A minibinder against the Lautropia co-chaperone HscB homolog

The starting design is a 76-residue minibinder that rests two helices against the co-chaperone protein HscB homolog from Lautropia, covering a helical surface and the edge of an adjoining loop. All structures here are predicted, and every binding outcome is computed from them rather than measured.

Target sequence: MTARSAFDRSLFELLGLPERFALDPADLEARHHRFQAVVHPDRHVGGSDHDRRLALQLAAQGNEAFRVLSDPCQRAAYLCERHGASVDAERNTAMPSAFLVEQMAWREDIDEVRDMGDLEAAHRLQARLEAERNRVIDSIATLIDEQGDYPAAAMQVRQLMFFERLRTNLADVVRQMGQG

Starting binder sequence: GPIDLFDFFYPLLINEDKSIDKRFFALRYLAEELAENYPDKFDLDELKEEISKYENTPEGYDEALEYVREIVEEND

Structure prediction before any mutation:
């Protein structure tokens, strides 16, 4: 991969969005829809094979941009990477052990509500987890959009990734309780 | 890679202030993260099944930890 240069077009630029963490989901959806309407292969059916191949490539890029920018975790990771702050966990033997202790406590709580079959407790746990997830997202927004502190944001994104996995796990638990 | 994730969990995996049950819980948590982050290399059901074969004792835990360390190294 070539070095990130002034000539690389970002996913934000592709969809005509300002490069910020904070964005309006409805605006993102509208810009994605407009982009796909312009580049969709069906609008180029009568063109050359080159034109159709280019349209397919652009459509794929637009879908990628929408996928990445729609998810706060992926959006933040993308922004951090563009500014030289990798969020890969491979270098983080220095992550505070207190964070992992907290994550274990969350997983123990999830297992407990599953074992008890207590749907109301599971919903209360979902609300607590969502509140923590939102606090981390708000911190990321401040670090990126207000402070330009991408290394600190990258650490918060790593934490967000753990919370997203908890969220998925607990959602699966709740779904299984509803099926039984 | 998988070694970096193992190293991230390592302080929790060797914390002798925690009961054997809690250390096994941490080890299974690492297994979940390995399968999530490297699905082409690790199968969660297989990891959990292998870990479950070890005795719920300090010695059994040490053997389970070594098993996981070895497969992480083999797949890095």
């Amino acid at each position: 991969m070539t070095a990130r240069s002034a000539f690389d077009r970002s996913l934000f630029e592709l969809l005509g969005l300002p490069e910020r963490f904070a964005l309006d989901p409805a605006d993102l959806e509208a810009r994605h829809h407009r982009f796909q309407a312009v580049v969709h292969p069906d609008r180029h059916v009568g063109g050359s094979d080159h034109d159709r191949r280019l349209a397919l490539q652009l459509a794929a890029q637009g879908n990628e941009a929408f996928r990445v920018l729609s998810d706060p975790c992926q959006r933040a990771a993308y922004l951090c990477e563009r500014h030289g702050a990798s969020v890969d966990a491979e270098r983080n033997t220095a992550m505070p052990s207190a964070f992992l202790v907290e994550q274990m406590a969350w997983r123990e709580d999830i297992d407990e509500v599953r074992d008890m079959g207590d749907l109301e407790a599971a919903h209360r746990l979902q609300a607590r987890l969502e509140a923590e997830r939102n606090r981390v997202i708000d911190s990321i927004a401040t670090l990126i959009d207000e402070q330009g502190d991408y290394p600190a944001a990258a650490m918060q994104v790593r934490q967000l990734m753990f919370f997203e996995r908890l969220r998925t796990n607990l959602a699966d638990v709740v779904r299984q309780m509803g099926q039984g | 890679g998988p070694i970096d994730l193992f190293d991230f969990f390592y302080p929790l995996l060797i914390n002798e202030d925690k009961s054997i049950d809690k250390r096994f819980f941490a080890l299974r948590y690492l297994a979940e993260e390995l399968a999530e982050n490297y699905p082409d290399k690790f199968d969660l059901d297989e990891l959990k099944e292998e870990i479950s074969k070890y005795e719920n004792t300090p010695e059994g835990y040490d053997e389970a930890l070594e098993y996981v360390r070895e497969i992480v190294e083999e797949n890095d």

From the binder's first helix, Phe8, Phe9 and Leu12 gather around target Leu100. From the second, Phe25, Ala26 and Tyr29 cover target Met104. Charged pairs border this hydrophobic patch: binder Lys22 pairs with target Glu108, and binder Glu32, Glu33 and Glu36 face target Arg107 and Arg165. Each variant is compared with its parent, the best design up to that point, and all substitutions are in the binder.

E36Y replaces a second-helix glutamate that lies against target Arg165. The variant is predicted to bind more weakly and is dropped. It cannot be placed reliably on the target, so there are no new contacts to explain the result.

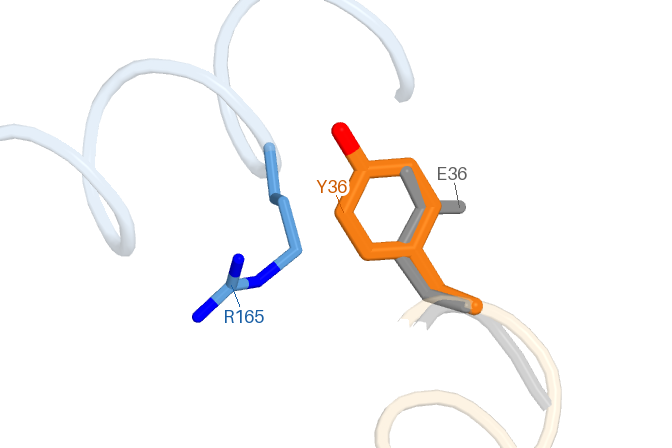
E36Y overlaid on the parent's pose near target Arg165, with the old side chain in gray, the new one in orange and the target in blue. Here and below, any dashes link polar atoms that lie close in one sampled model; the text follows the consensus of the predictions, so the two can differ.

F8S puts a small polar residue in the first helix, where phenylalanine touches target Met95 and Leu100. This is predicted to boost binding, and the variant becomes the parent. Ser8 stays in contact with Met95 and forms a hydrogen bond to its backbone. A loop can leave backbone groups free to pair, and a short hydroxyl side chain probably suits this one better than a bulky ring.

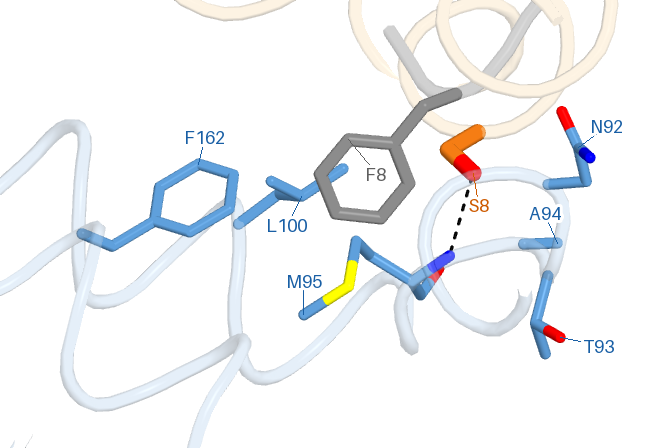
F8S beside the target loop from Asn92 to Met95, with Leu100 and Phe162.

Y38F removes the hydroxyl from a binder loop tyrosine that has no consistent partner on the target. Predicted binding is essentially unchanged, and Tyr38 stays. Phe38 does reach target Thr93, but that contact appears to add little.

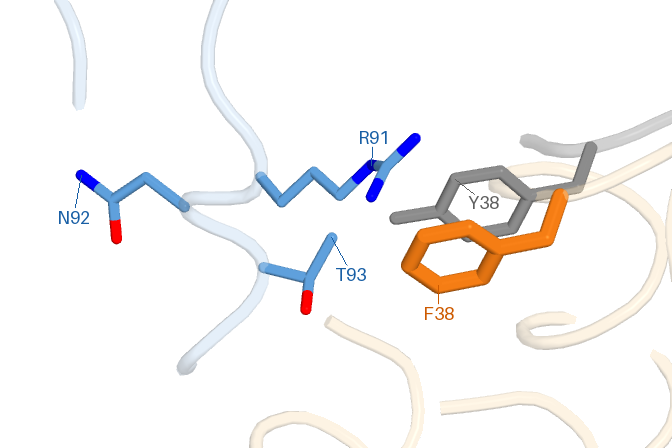
Y38F with target Arg91, Asn92 and Thr93.

Y29F makes the same chemical change at the center of the interface, where the tyrosine meets target Gln103, Met104, Arg107 and Phe162. The variant is predicted to bind more tightly and is carried forward. Phe29 keeps those neighbors and adds target Leu100. A plain ring likely fits this largely nonpolar site better because it has no hydroxyl to pull out of water.

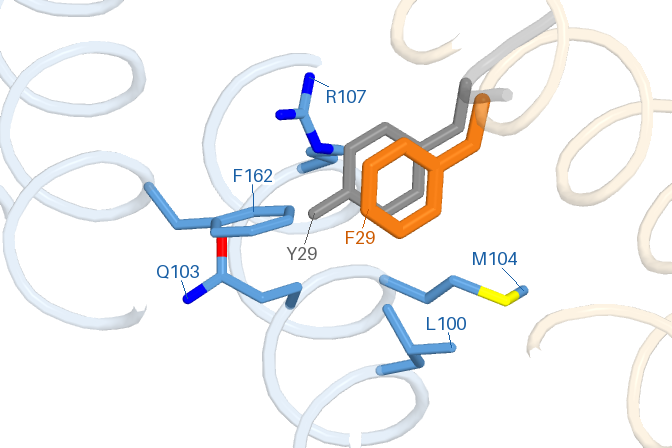
Y29F among target Leu100, Gln103, Met104, Arg107 and Phe162.

S8F restores the original ring in place of the serine, which now touches target Ala94 and bonds to the Met95 backbone. The reversal is predicted to diminish binding, so Ser8 remains. Phe8 contacts Met95 and Leu100 again but cannot make the hydrogen bond, and binder Leu12 loses touch with target Val101. This supports the idea that serine helps the first helix seat against the target.

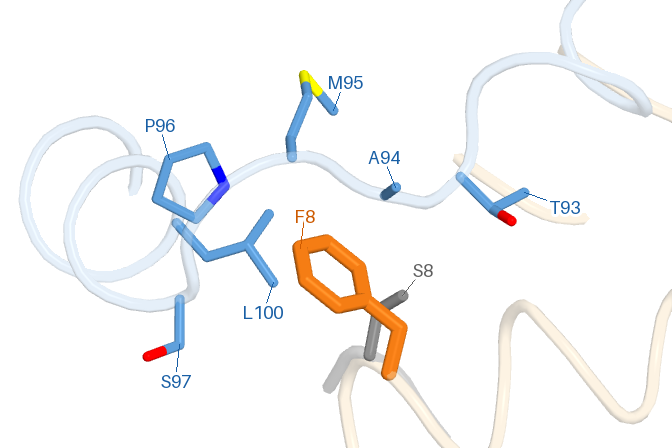
S8F with target residues Thr93 to Ser97 and Leu100.

S8R/F29Y changes both the serine bonded to target Met95 and the central ring beside target Met104 and Phe162. The pair is predicted to diminish binding sharply and is discarded. No dependable bound arrangement emerges. Since an earlier parent accommodates Tyr29 alongside Ser8, the long, charged Arg8 is the likelier cause of that disruption, though the returning hydroxyl probably costs something too.

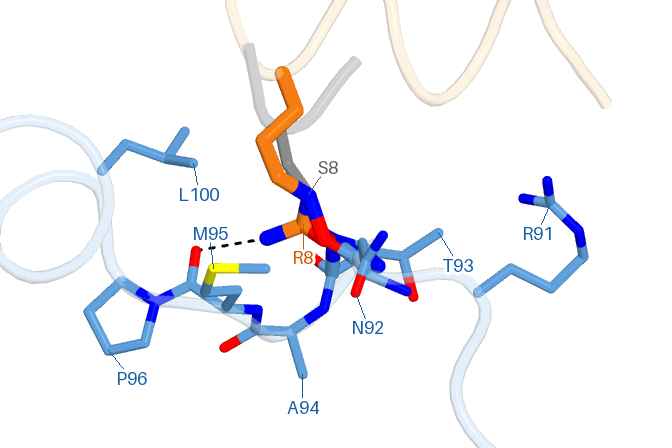
S8R with target residues Arg91 to Pro96 and Leu100.

Y38F is tried on the current parent, in which Tyr38 leans on target Asn92 and hydrogen-bonds to it. Predicted binding again holds about level, and the parent is retained. Phe38 only grazes target Arg91, which suggests that the bond to Asn92 contributes little.

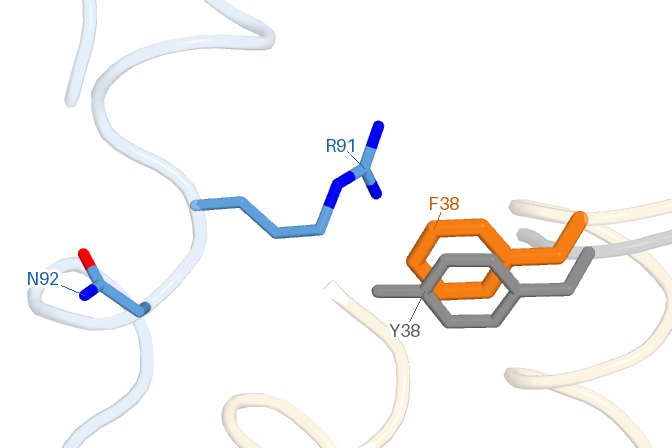
Y38F with target Arg91 and Asn92.

E32Y replaces a glutamate that forms a salt bridge with target Arg107. This variant is predicted to bind more weakly and is set aside. Tyr32 lies against target Arg165 instead, a contact that apparently does not repay the lost charge pairing.

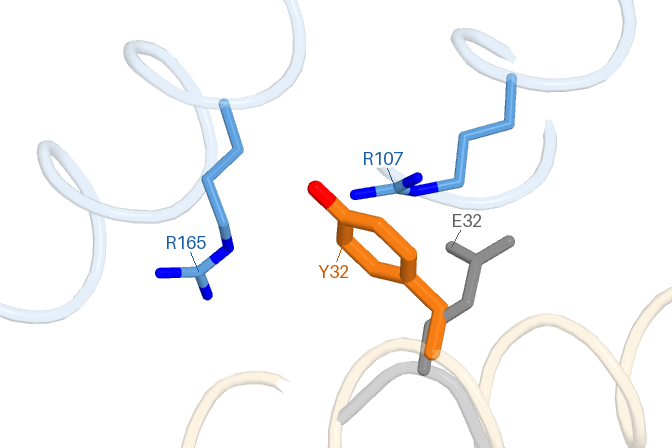
E32Y with target Arg107 and Arg165.

F9R/F25D puts charges in place of two rings: Phe9, which touches target Leu100, and Phe25, which spans target Met104, Arg107 and Glu108. The variant is predicted to bind far more weakly, and both rings are kept. Its position on the target is too uncertain to assign contacts. Lost hydrophobic cover is a plausible cause, as is repulsion between Asp25 and target Glu108, but the two substitutions cannot be judged separately.

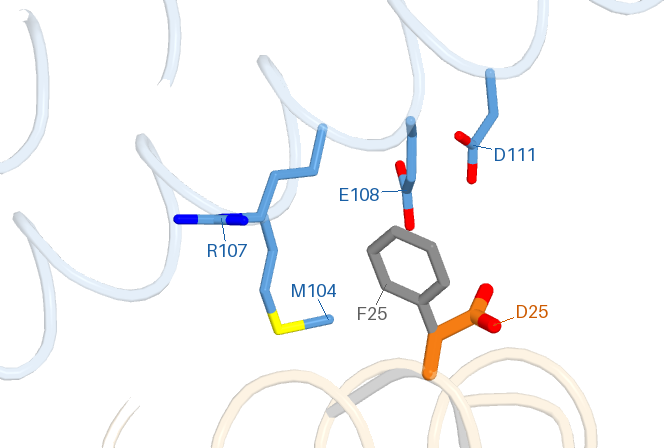
F25D overlaid on the parent's pose, with target Met104, Arg107, Glu108 and Asp111.

E36Y is now made in a parent carrying Ser8 and Phe29, where Glu36 still rests against target Arg165. Here it is predicted to boost binding, and it is adopted. Tyr36 contacts the same arginine, whose flat charged group can associate well with an aromatic ring. That alone cannot explain the opposite result in the starting design. Perhaps the ring helps only once the rest of the interface is better seated.

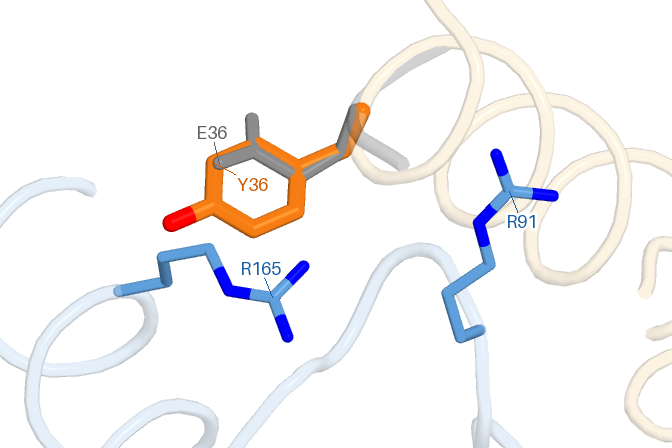
E36Y with target Arg91 and Arg165.

E33F replaces a glutamate that touches target Phe162 and forms a salt bridge with Arg165. The substitution is predicted to diminish binding greatly and is not kept. Phe33 contacts target Leu100 and Phe162, while binder Phe29 loses both. The new ring seems to compete with Phe29 for the same space, besides giving up the salt bridge.

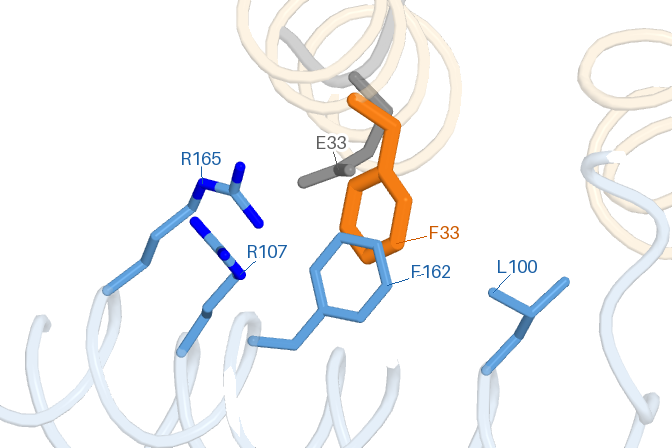
E33F with target Leu100, Arg107, Phe162 and Arg165.

F9V/L12K alters two first-helix residues that touch target Leu100, with Leu12 also reaching Val101. The variant is predicted to bind more weakly, leaving the parent in place. The binder shifts: Val9 only brushes Leu100, binder Leu13 moves onto it, and Lys12 lies along target Ser97 and Leu100 while bonding to the Met95 backbone. Hydrogen bonds from binder Gly1 to target Thr93 and from Ser8 to Met95 disappear. The original hydrophobic pair probably helps hold the helix in register.

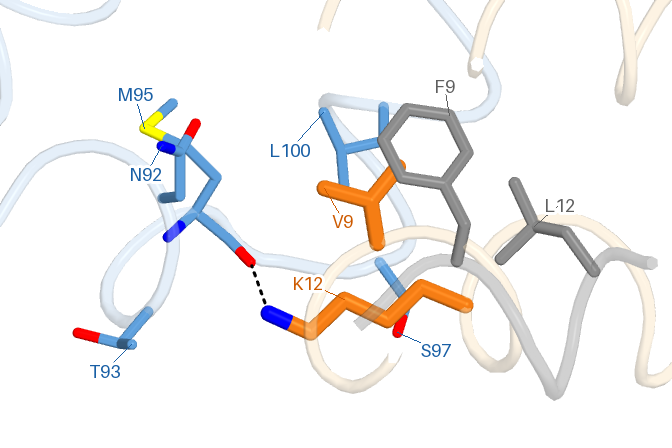
F9V/L12K with the parent overlaid on the new pose, near target Thr93, Met95, Ser97 and Leu100.

I14T/K18Y changes a first-helix isoleucine and a lysine in the following loop, neither in regular contact with the target. Together they are predicted to boost binding, and both are carried forward. Tyr18 reaches target Met104, as binder Lys22 now does, while Thr14 stays out of the interface. Fuller cover of the methionine is a reasonable explanation, although neither substitution is tested alone.

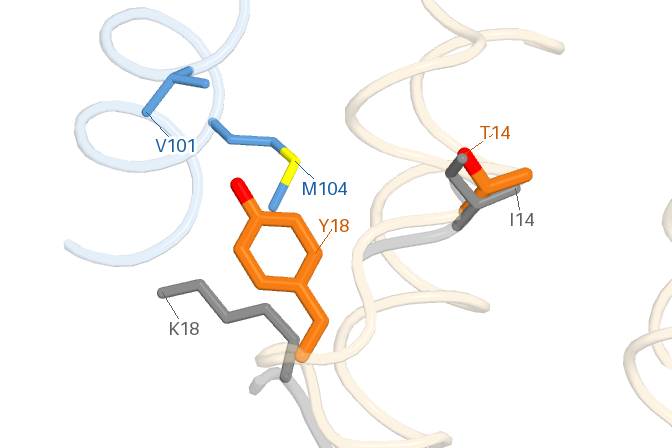
I14T/K18Y with target Val101 and Met104.

L12F enlarges the leucine that sits against target Ser97, Leu100 and Val101. The variant is predicted to bind much more weakly, so Leu12 stays. Phe12 keeps these partners and adds target Met104, but binder Asp4 parts from target Ala94, Pro11 parts from Ser97, and the backbone hydrogen bond between binder Ser8 and Ser97 is lost. The ring likely props the first helix away from the target.

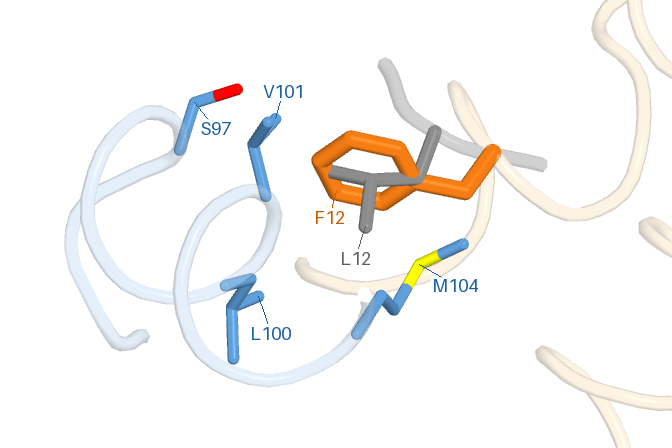
L12F with target Ser97, Leu100, Val101 and Met104.

L12Y/Y36T replaces that same leucine along with the tyrosine lying on target Arg165. This combination is predicted to diminish binding steeply and is rejected. Tyr12 retains the leucine's partners, and Thr36 touches Arg165 and hydrogen-bonds to it. However, binder Gly1 loses its bond to target Thr93, Asp4 leaves Ala94, and Ser8 no longer nestles against Met95. The resemblance to L12F suggests crowding at position 12, though removing Tyr36 may also contribute.

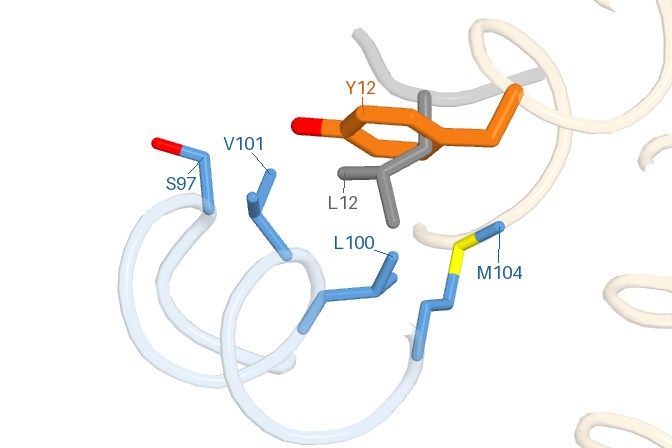
L12Y with target Ser97, Leu100, Val101 and Met104.

The best design overall carries F8S/I14T/K18Y/Y29F/E36Y. It is predicted to bind far more tightly than the starting design, and its interface is modelled with confidence.

Final binder sequence: GPIDLFDSFYPLLTNEDYSIDKRFFALRFLAEELAYNYPDKFDLDELKEEISKYENTPEGYDEALEYVREIVEEND

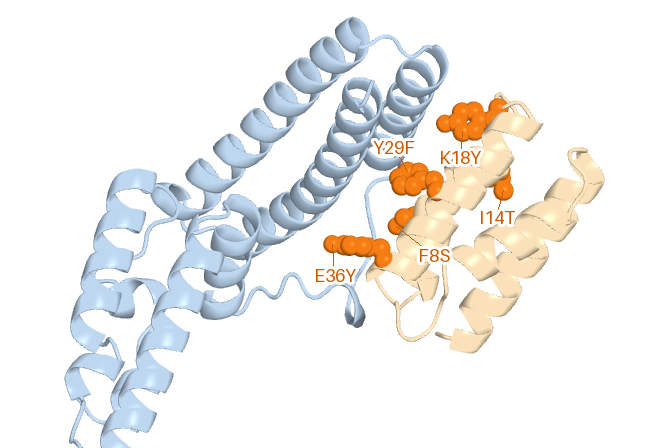
The final complex, with the target in pale blue, the binder in pale orange and side chains that differ from the start as orange spheres.

Against this target, the predictions favor a closely fitted hydrophobic center. Binder Phe9 and Leu12 cover target Leu100, Phe25 and Ala26 cover Met104, and position 29 spans both, doing better as phenylalanine than as tyrosine. Tyr18 extends the cover of Met104, though its benefit is seen only together with Thr14. At the edges, the predictions favor a small hydrogen-bonding residue at binder position 8 for the target's Met95 backbone, and glutamates at 32 and 33 for target Arg107 and Arg165. Tyrosine at 36 helps with Ser8 and Phe29 in place, while position 38 accepts tyrosine or phenylalanine about equally.

The predictions disfavor bulky residues at binder position 8, aromatic rings at 12, 32 or 33, and the tested combinations that bring charge into positions 9, 12 and 25. A larger side chain can gain a contact and still weaken predicted binding, so each substitution is best judged by whether the rest of the interface stays in place, especially the first helix along the target loop.